# Changes to a minibinder against an archaeal cyclophilin-like domain

The target is a cyclophilin TM1367-like domain-containing protein from a Candidatus Bathyarchaeota archaeon: MAVSKIPVKIIVEGLEESEGVLARILSPRTVDAIVRLLPLEGRAGVWQGGVYFAVPLKMGAEKPRETVKMGDLAYWPLGSAFCIFFEDMRPHTPVNLIGQITGSIEVFRRVRSGMRIRVERRID

The starting design is a 91-residue minibinder: NKIKEIILKILEILKQILYKISQKINDLVEEEKEEIEEIEEEIEEFEEEEEEEEEEAEEAMEKISEYKAILYILGLFDVFLFRIQNKLYDQ

Predicted structure:
């Protein structure tokens, strides 16, 4: 039986850690696939209101959203990427919401292109 | 080394430009959606004007479809530039 919410640590090269939670109710198939692949890591790409990194997952749209809110975690099908949003924004193409940041959001404003991001399941 | 740094900077500027274009295209999409909503509100009163307003709604829907195709292409370019940046960072 899968857990409905999965706590994660989010670690950015050279910056303080943050935390988040993946929520199956937002996009069950996408969240399940991501949880099976944790830990994930890659080099950051940046948008004005978010950051992303490529993951080894190829999935289509699931409950696609054209806009996102500050603190959202999402999967971006077009880029096969895990996304972290630190502002409200409109991605180029729709994303699958997968969770929320629960720790510092402000750390992600300091992420620059090429910095490594790692997401791990947090075990309590 | 200097050339790699210049190329990385140019790629980042191009990605910023892509994002700004994407936002302007999204603004156009929202304008067309608002037009469709206004047309739908007007139709509730009189069906005799329905044919002319249906044509306007169809034109707005076609524009939205075209704008979303442009957004898709902009997303592909973002991914392409992102992958080049990663290759350069890995050198």
């Amino acid at each position: 039986m899968a857990v409905s919410k999965i706590p994660v640590k989010i670690i950015v090269e050279g910056l303080e850690e943050s935390e988040g939670v993946l929520a199956r109710i937002l996009s069950p198939r996408t969240v399940d696939a991501i949880v099976r692949l944790l830990p994930l890591e890659g080099r950051a790409g940046v948008w004005q209101g978010g950051v992303y990194f490529a993951v080894p997952l190829k999935m289509g749209a699931e409950k696609p959203r054209e806009t996102v809110k500050m603190g959202d975690l999402a999967y971006w099908p077009l880029g096969s990427a895990f996304c972290i949003f630190f502002e409200d924004m409109r991605p180029h193409t729709p994303v699958n919401l997968i969770g929320q940041i629960t720790g510092s959001i402000e750390v992600f404003r300091r992420v620059r292109s090429g910095m490594r991001i790692r997401v791990e399941r947090r075990i309590d | 080394n200097k050339i790699k740094e210049i190329i990385l900077k140019i790629l980042e500027i191009l990605k910023q430009i892509l994002y700004k274009i994407s936002q302007k295209i999204n603004d156009l999409v929202e304008e067309e959606k608002e037009e469709i909503e206004e047309i739908e509100e007007e139709i509730e009163e009189f069906e005799e004007e329905e044919e002319e307003e249906e044509e306007e709604a169809e034109e707005a829907m076609e524009k939205i479809s075209e704008y979303k195709a442009i957004l898709y292409i902009l997303g592909l370019f973002d991914v392409f530039l992102f992958r080049i940046q990663n290759k350069l960072y890995d050198q």

The site on the target spans strand residues Arg43 to Trp47, Tyr52 to Ala54, Trp76 and Gly114, along with helical Leu78 and Gly79. Loops contribute Gln48, Glu66, Met89 to Thr93 and Ser113. The binder meets this surface with two helices.

Every structure and every effect on binding described here comes from computation, not experiment. Each variant is built on and compared with the reference, meaning the best design so far.

1. For the Q85P variant, predicted affinity declines sharply. Binder Gln85, in helix 2, hydrogen-bonds to target Ser113, and with proline there the complex cannot be modelled reliably. Proline lacks the amide hydrogen that a helix needs, so a distorted backbone is a likely cause. The starting design remains the reference.

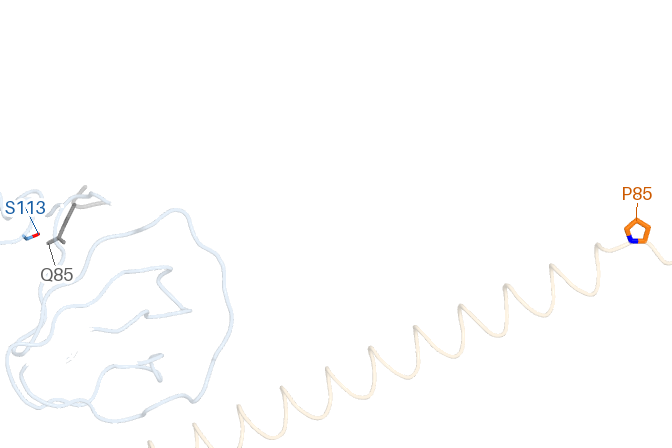
Q85P laid onto the earlier design's pose near target Ser113, with the old side chain gray, the new one orange and the target blue. Only one of the repeated predictions is pictured each time, with dashes for its possible hydrogen bonds; the discussion ignores those that don't recur across predictions.

2. Set against the reference, the Y19Q variant is judged about equal in predicted binding. Binder Tyr19, in helix 1, rests against target Gln48 and Met89. Glutamine still lies against Gln48, trades Met89 for Trp47 and hydrogen-bonds to the Gln48 backbone. The exchange seems even, and it is not kept.

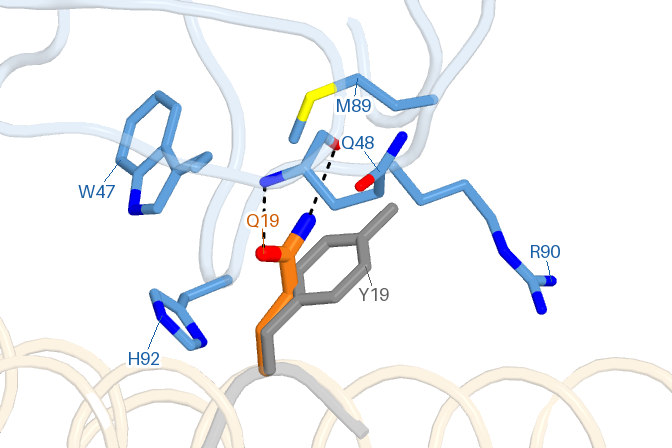
Y19Q with target Trp47, Gln48, Met89, Arg90 and His92.

3. Think of K68W as neutral for predicted binding. Binder Lys68, in helix 2, forms a salt bridge with target Glu66, which tryptophan only grazes. Binder Glu30 also ends up near that like-charged glutamate. Both shifts look unfavorable, so the bridge may contribute little. Lysine stays.

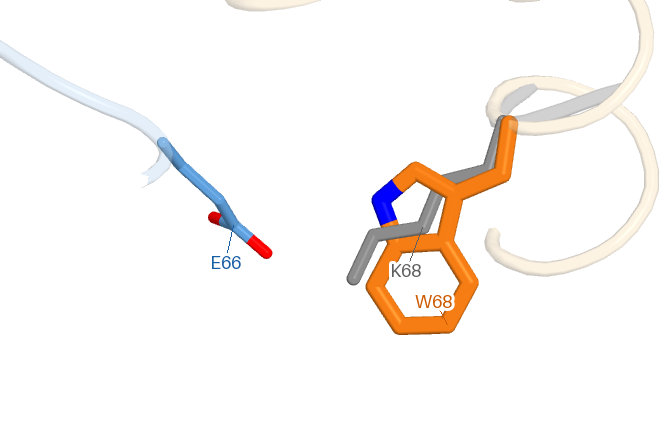
K68W beside target Glu66.

4. By the model's reckoning, the Y19E variant binds about as well as the reference. Like glutamine, glutamate gives up target Met89, sits against Trp47 and Gln48, and hydrogen-bonds to the Gln48 backbone. A negative charge appears tolerable here, but tyrosine is retained.

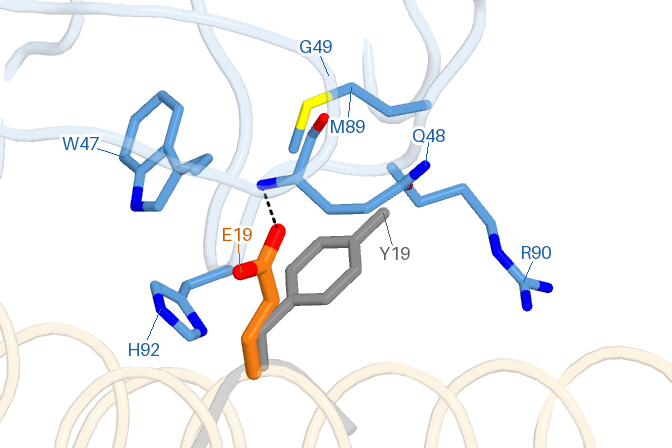
Y19E with target Trp47, Gln48, Met89, Arg90 and His92.

5. If F82Y is made, the binder is expected to bind about equally well. Its Phe82, in helix 2, covers target Ala44, Gly45 and Tyr52. Tyrosine preserves that packing, extends it to Ala54 and hydrogen-bonds to the backbone of Arg43 and Ala54. The new bonds may only repay the cost of taking the hydroxyl out of water, and the change is set aside.

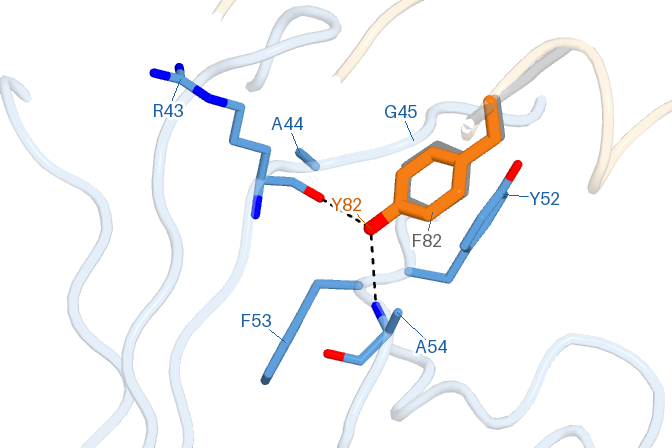
F82Y with target Arg43 to Gly45 and Tyr52 to Ala54.

6. For the N26L variant, computed affinity improves. Binder residue 26, in helix 1, leans on target Arg90 both before and after. Arginine has a long hydrocarbon stem beneath its charged tip, and leucine probably suits that stem better than a polar amide does. This variant becomes the reference.

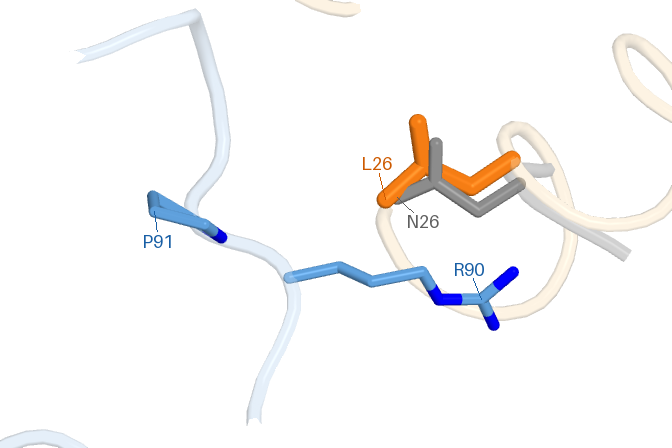
N26L beside target Arg90 and Pro91.

7. Compared with the new reference, the Y19D variant is predicted to bind worse. The binder loses the tyrosine's packing against target Gln48 and Met89, and aspartate hydrogen-bonds to His92 instead. Since glutamate is tolerated, short reach is a likelier fault than charge. The change is dropped.

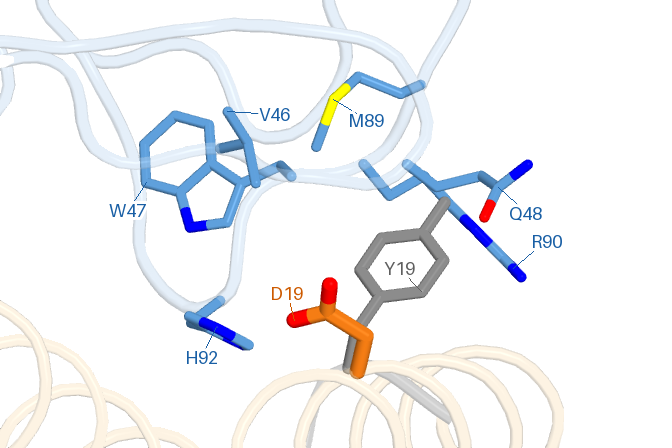
Y19D with target Trp47, Gln48, Met89 and His92.

8. Consider L76A a neutral change for modelled binding on this reference. Binder Leu76, in helix 2, nestles against target Leu78, which alanine scarcely reaches. Binder Asp90 also stops packing against target Arg43. These losses seem to carry little net cost, and the reference is unchanged.

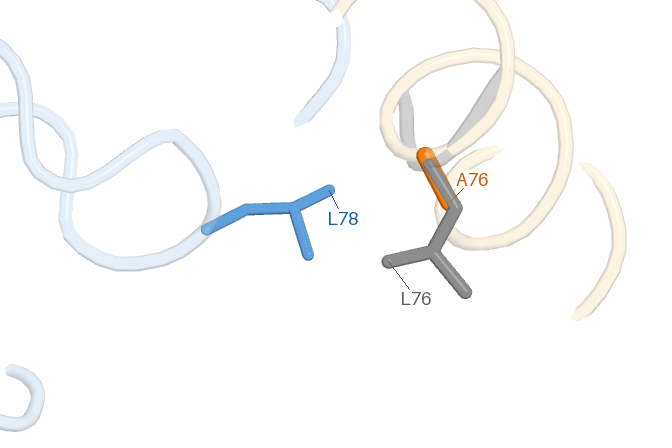
L76A beside target Leu78.

9. The model rates the variant combining Q23N and L71N about level with the reference. In binder helix 1, Asn23 retains much of the glutamine's hydrogen bonding to target Arg90, but loses the packing and the side-chain bond to its backbone. In helix 2, Leu71 only skims target His92 and Thr93, whereas Asn71 bonds to the His92 backbone. Binder Tyr19 also gains contact with His92. Gains and losses may cancel, and neither change is kept.

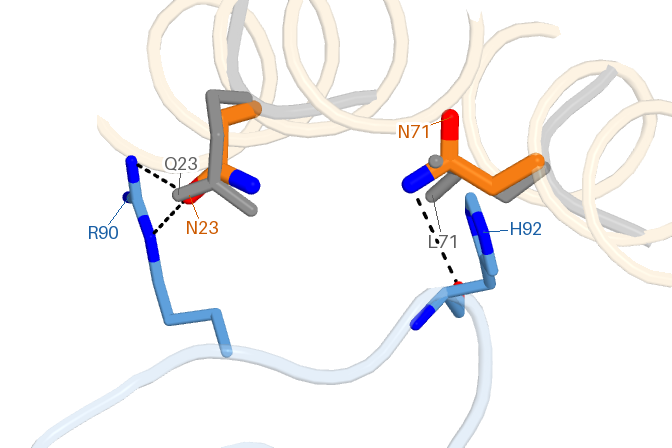
Q23N and L71N with target Arg90 and His92.

10. With F82L, the binder is expected to bind worse. Leucine holds on to target Tyr52 but loses Ala44 and Gly45, which suggests that a broad, flat ring is needed to cover these small strand residues. Target Ser113 also switches its hydrogen bond from binder Gln85 to Glu12. Phenylalanine stays.

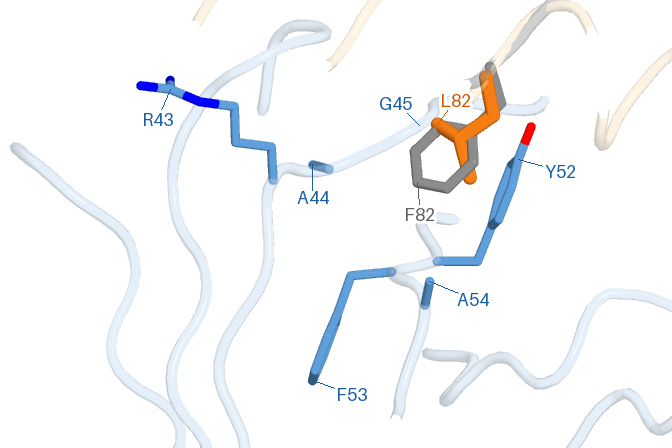
F82L with target Arg43 to Gly45 and Tyr52 to Ala54.

11. For the D78M variant, predicted affinity falls steeply. Binder Asp78, in helix 2, lies against target His92 and hydrogen-bonds to it, Trp47 and Tyr52. With methionine, the model finds no trustworthy placement for the binder. A carboxylate suits this cluster of donors, and a hydrophobic side chain presumably leaves them unsatisfied. Aspartate is retained.

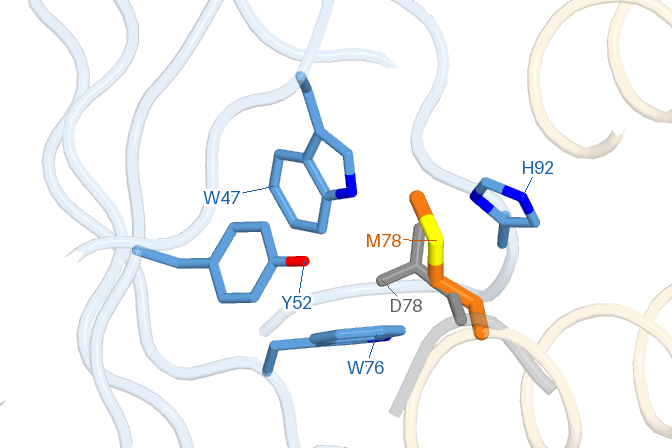
D78M with target Trp47, Tyr52, Trp76 and His92.

12. Weighed against the reference, the L71I variant comes out worse in predicted binding. Either side chain makes only glancing contact with target His92 and Thr93, so the contacts do not explain the result. Isoleucine's branch near the backbone may fit the binder's helix less comfortably. Leucine stays.

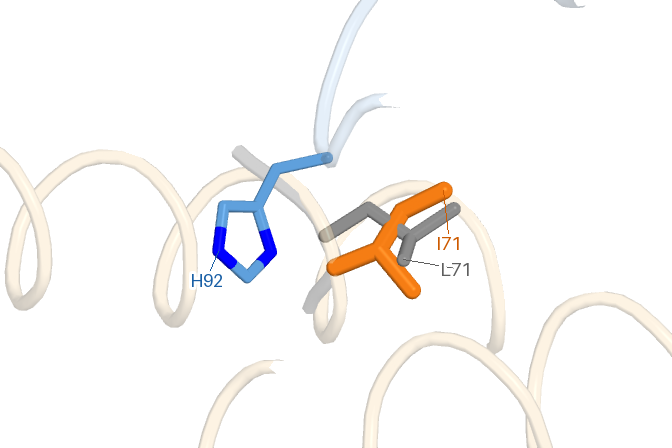
L71I beside target His92.

13. Think of V29I together with Q85M as an upgrade to predicted binding. Binder residue 29, in helix 1, has no lasting contact with the target in either form. Binder Met85 merely brushes target Ser113, which now hydrogen-bonds to binder Glu12. That switch also accompanies F82L, so it is no guarantee of a gain. Better helix stability or internal packing is possible, but neither change can be credited alone. Both enter the reference.

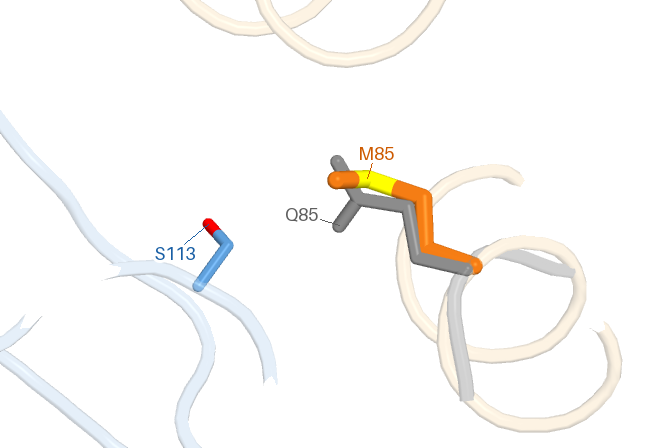
Q85M beside target Ser113.

14. By the model's reckoning, the K68R variant is a weaker binder than the reference. Arginine preserves the salt bridge to target Glu66, while binder Glu30 comes close to that same glutamate. Repulsion could contribute, but the same approach occurs with K68W at no evident cost, so the cause is unclear. Lysine is kept.

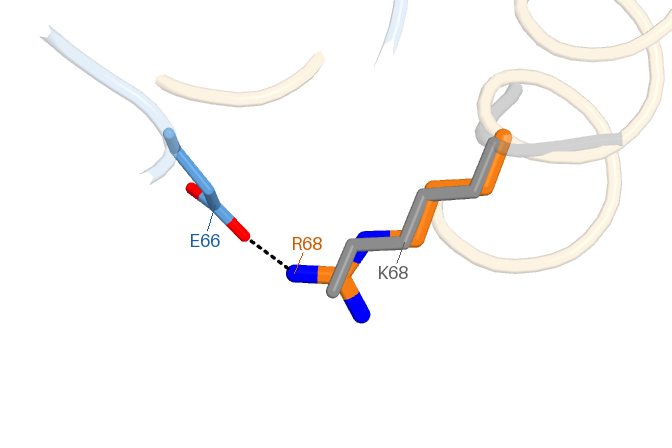
K68R beside target Glu66.

15. If Y19D is made on this reference, the binder is predicted to bind worse. Aspartate again exchanges the ring's contacts with target Gln48 and Met89 for a hydrogen bond to His92, which apparently does not make up for them. Tyrosine remains.

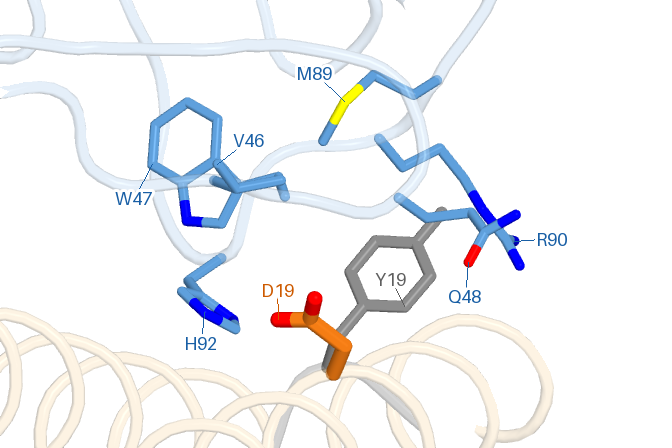
Y19D with target Val46 to Gln48, Met89, Arg90 and His92.

16. For the Y89F variant, computed affinity holds about steady. Binder Tyr89, near the end of helix 2, lies across target Arg43, Ser113 and Gly114 and hydrogen-bonds to the Ser113 backbone. Phenylalanine loses only that bond, suggesting that the ring matters more than the hydroxyl. The change is not adopted.

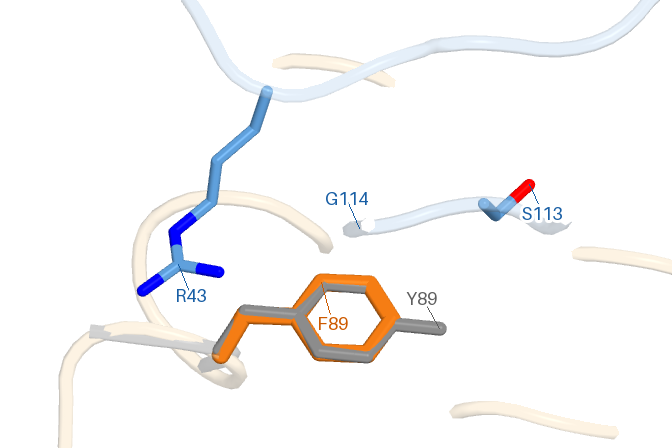
Y89F with target Arg43, Ser113 and Gly114.

17. Set against the current reference, the L76A variant is judged far better in predicted binding. As in variant 8, alanine all but gives up contact with target Leu78, so the contacts do not account for the gain. The binder now carries Ile29 and Met85, and in that setting a smaller side chain may let helix 2 settle more favorably. This variant becomes the reference.

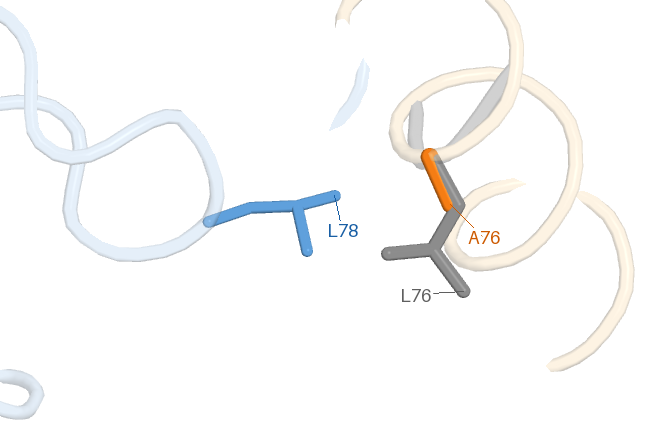
L76A next to target Leu78.

18. On this reference, Y19D amounts to a large downgrade in predicted binding. Aspartate now touches target Trp47 and hydrogen-bonds to His92 and the Gln48 backbone, yet still lacks the tyrosine's packing against Gln48 and Met89. Every tolerated residue here lies against Gln48, so that packing may matter more than the hydrogen bonds. The change is discarded.

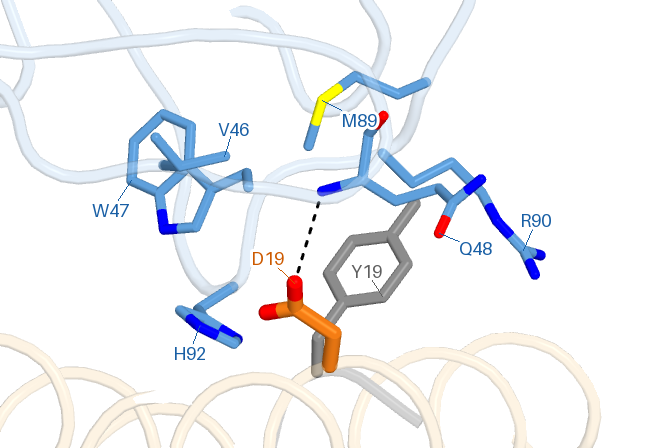
Y19D with target Trp47, Gln48, Met89, Arg90 and His92.

The best design overall is variant 17, which carries N26L, V29I, L76A and Q85M. It is predicted to bind far better than the start, and its interface is modelled with confidence.

Its sequence is: NKIKEIILKILEILKQILYKISQKILDLIEEEKEEIEEIEEEIEEFEEEEEEEEEEAEEAMEKISEYKAILYILGAFDVFLFRIMNKLYDQ

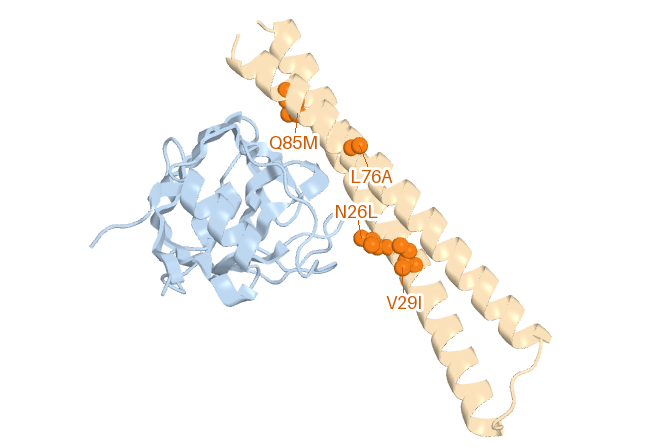
The final complex, with the target pale blue, the binder pale orange and the side chains that differ from the start as orange spheres.

The predictions favor a polar anchor surrounded by well-fitted packing. The anchor is binder Asp78, whose carboxylate engages target Trp47, Tyr52 and His92. Binder position 82 does best with an aromatic ring over target Ala44, Gly45 and Tyr52, and a ring also serves at position 89, with the hydroxyl optional at both. Binder position 19 appears to need enough length to lie against target Gln48, which tyrosine, glutamine and glutamate all provide. At position 26, leucine is preferred to asparagine against target Arg90.

Around these, the final model retains salt bridges from binder Asp27 to target Arg90, Asp90 to target Arg43, and Lys33 and Lys68 to target Glu66. Binder Tyr72 and Val79 meet target Leu78 and Trp76, though their importance is untested. Alanine is favored at binder position 76 once Ile29 and Met85 are present, so a neutral change can be worth revisiting as a design evolves.

In the binder, the predictions argue most strongly against proline at helical position 85, methionine in place of Asp78 and aspartate at 19. They also disfavor leucine at 82 and the seemingly conservative isoleucine at 71 and arginine at 68.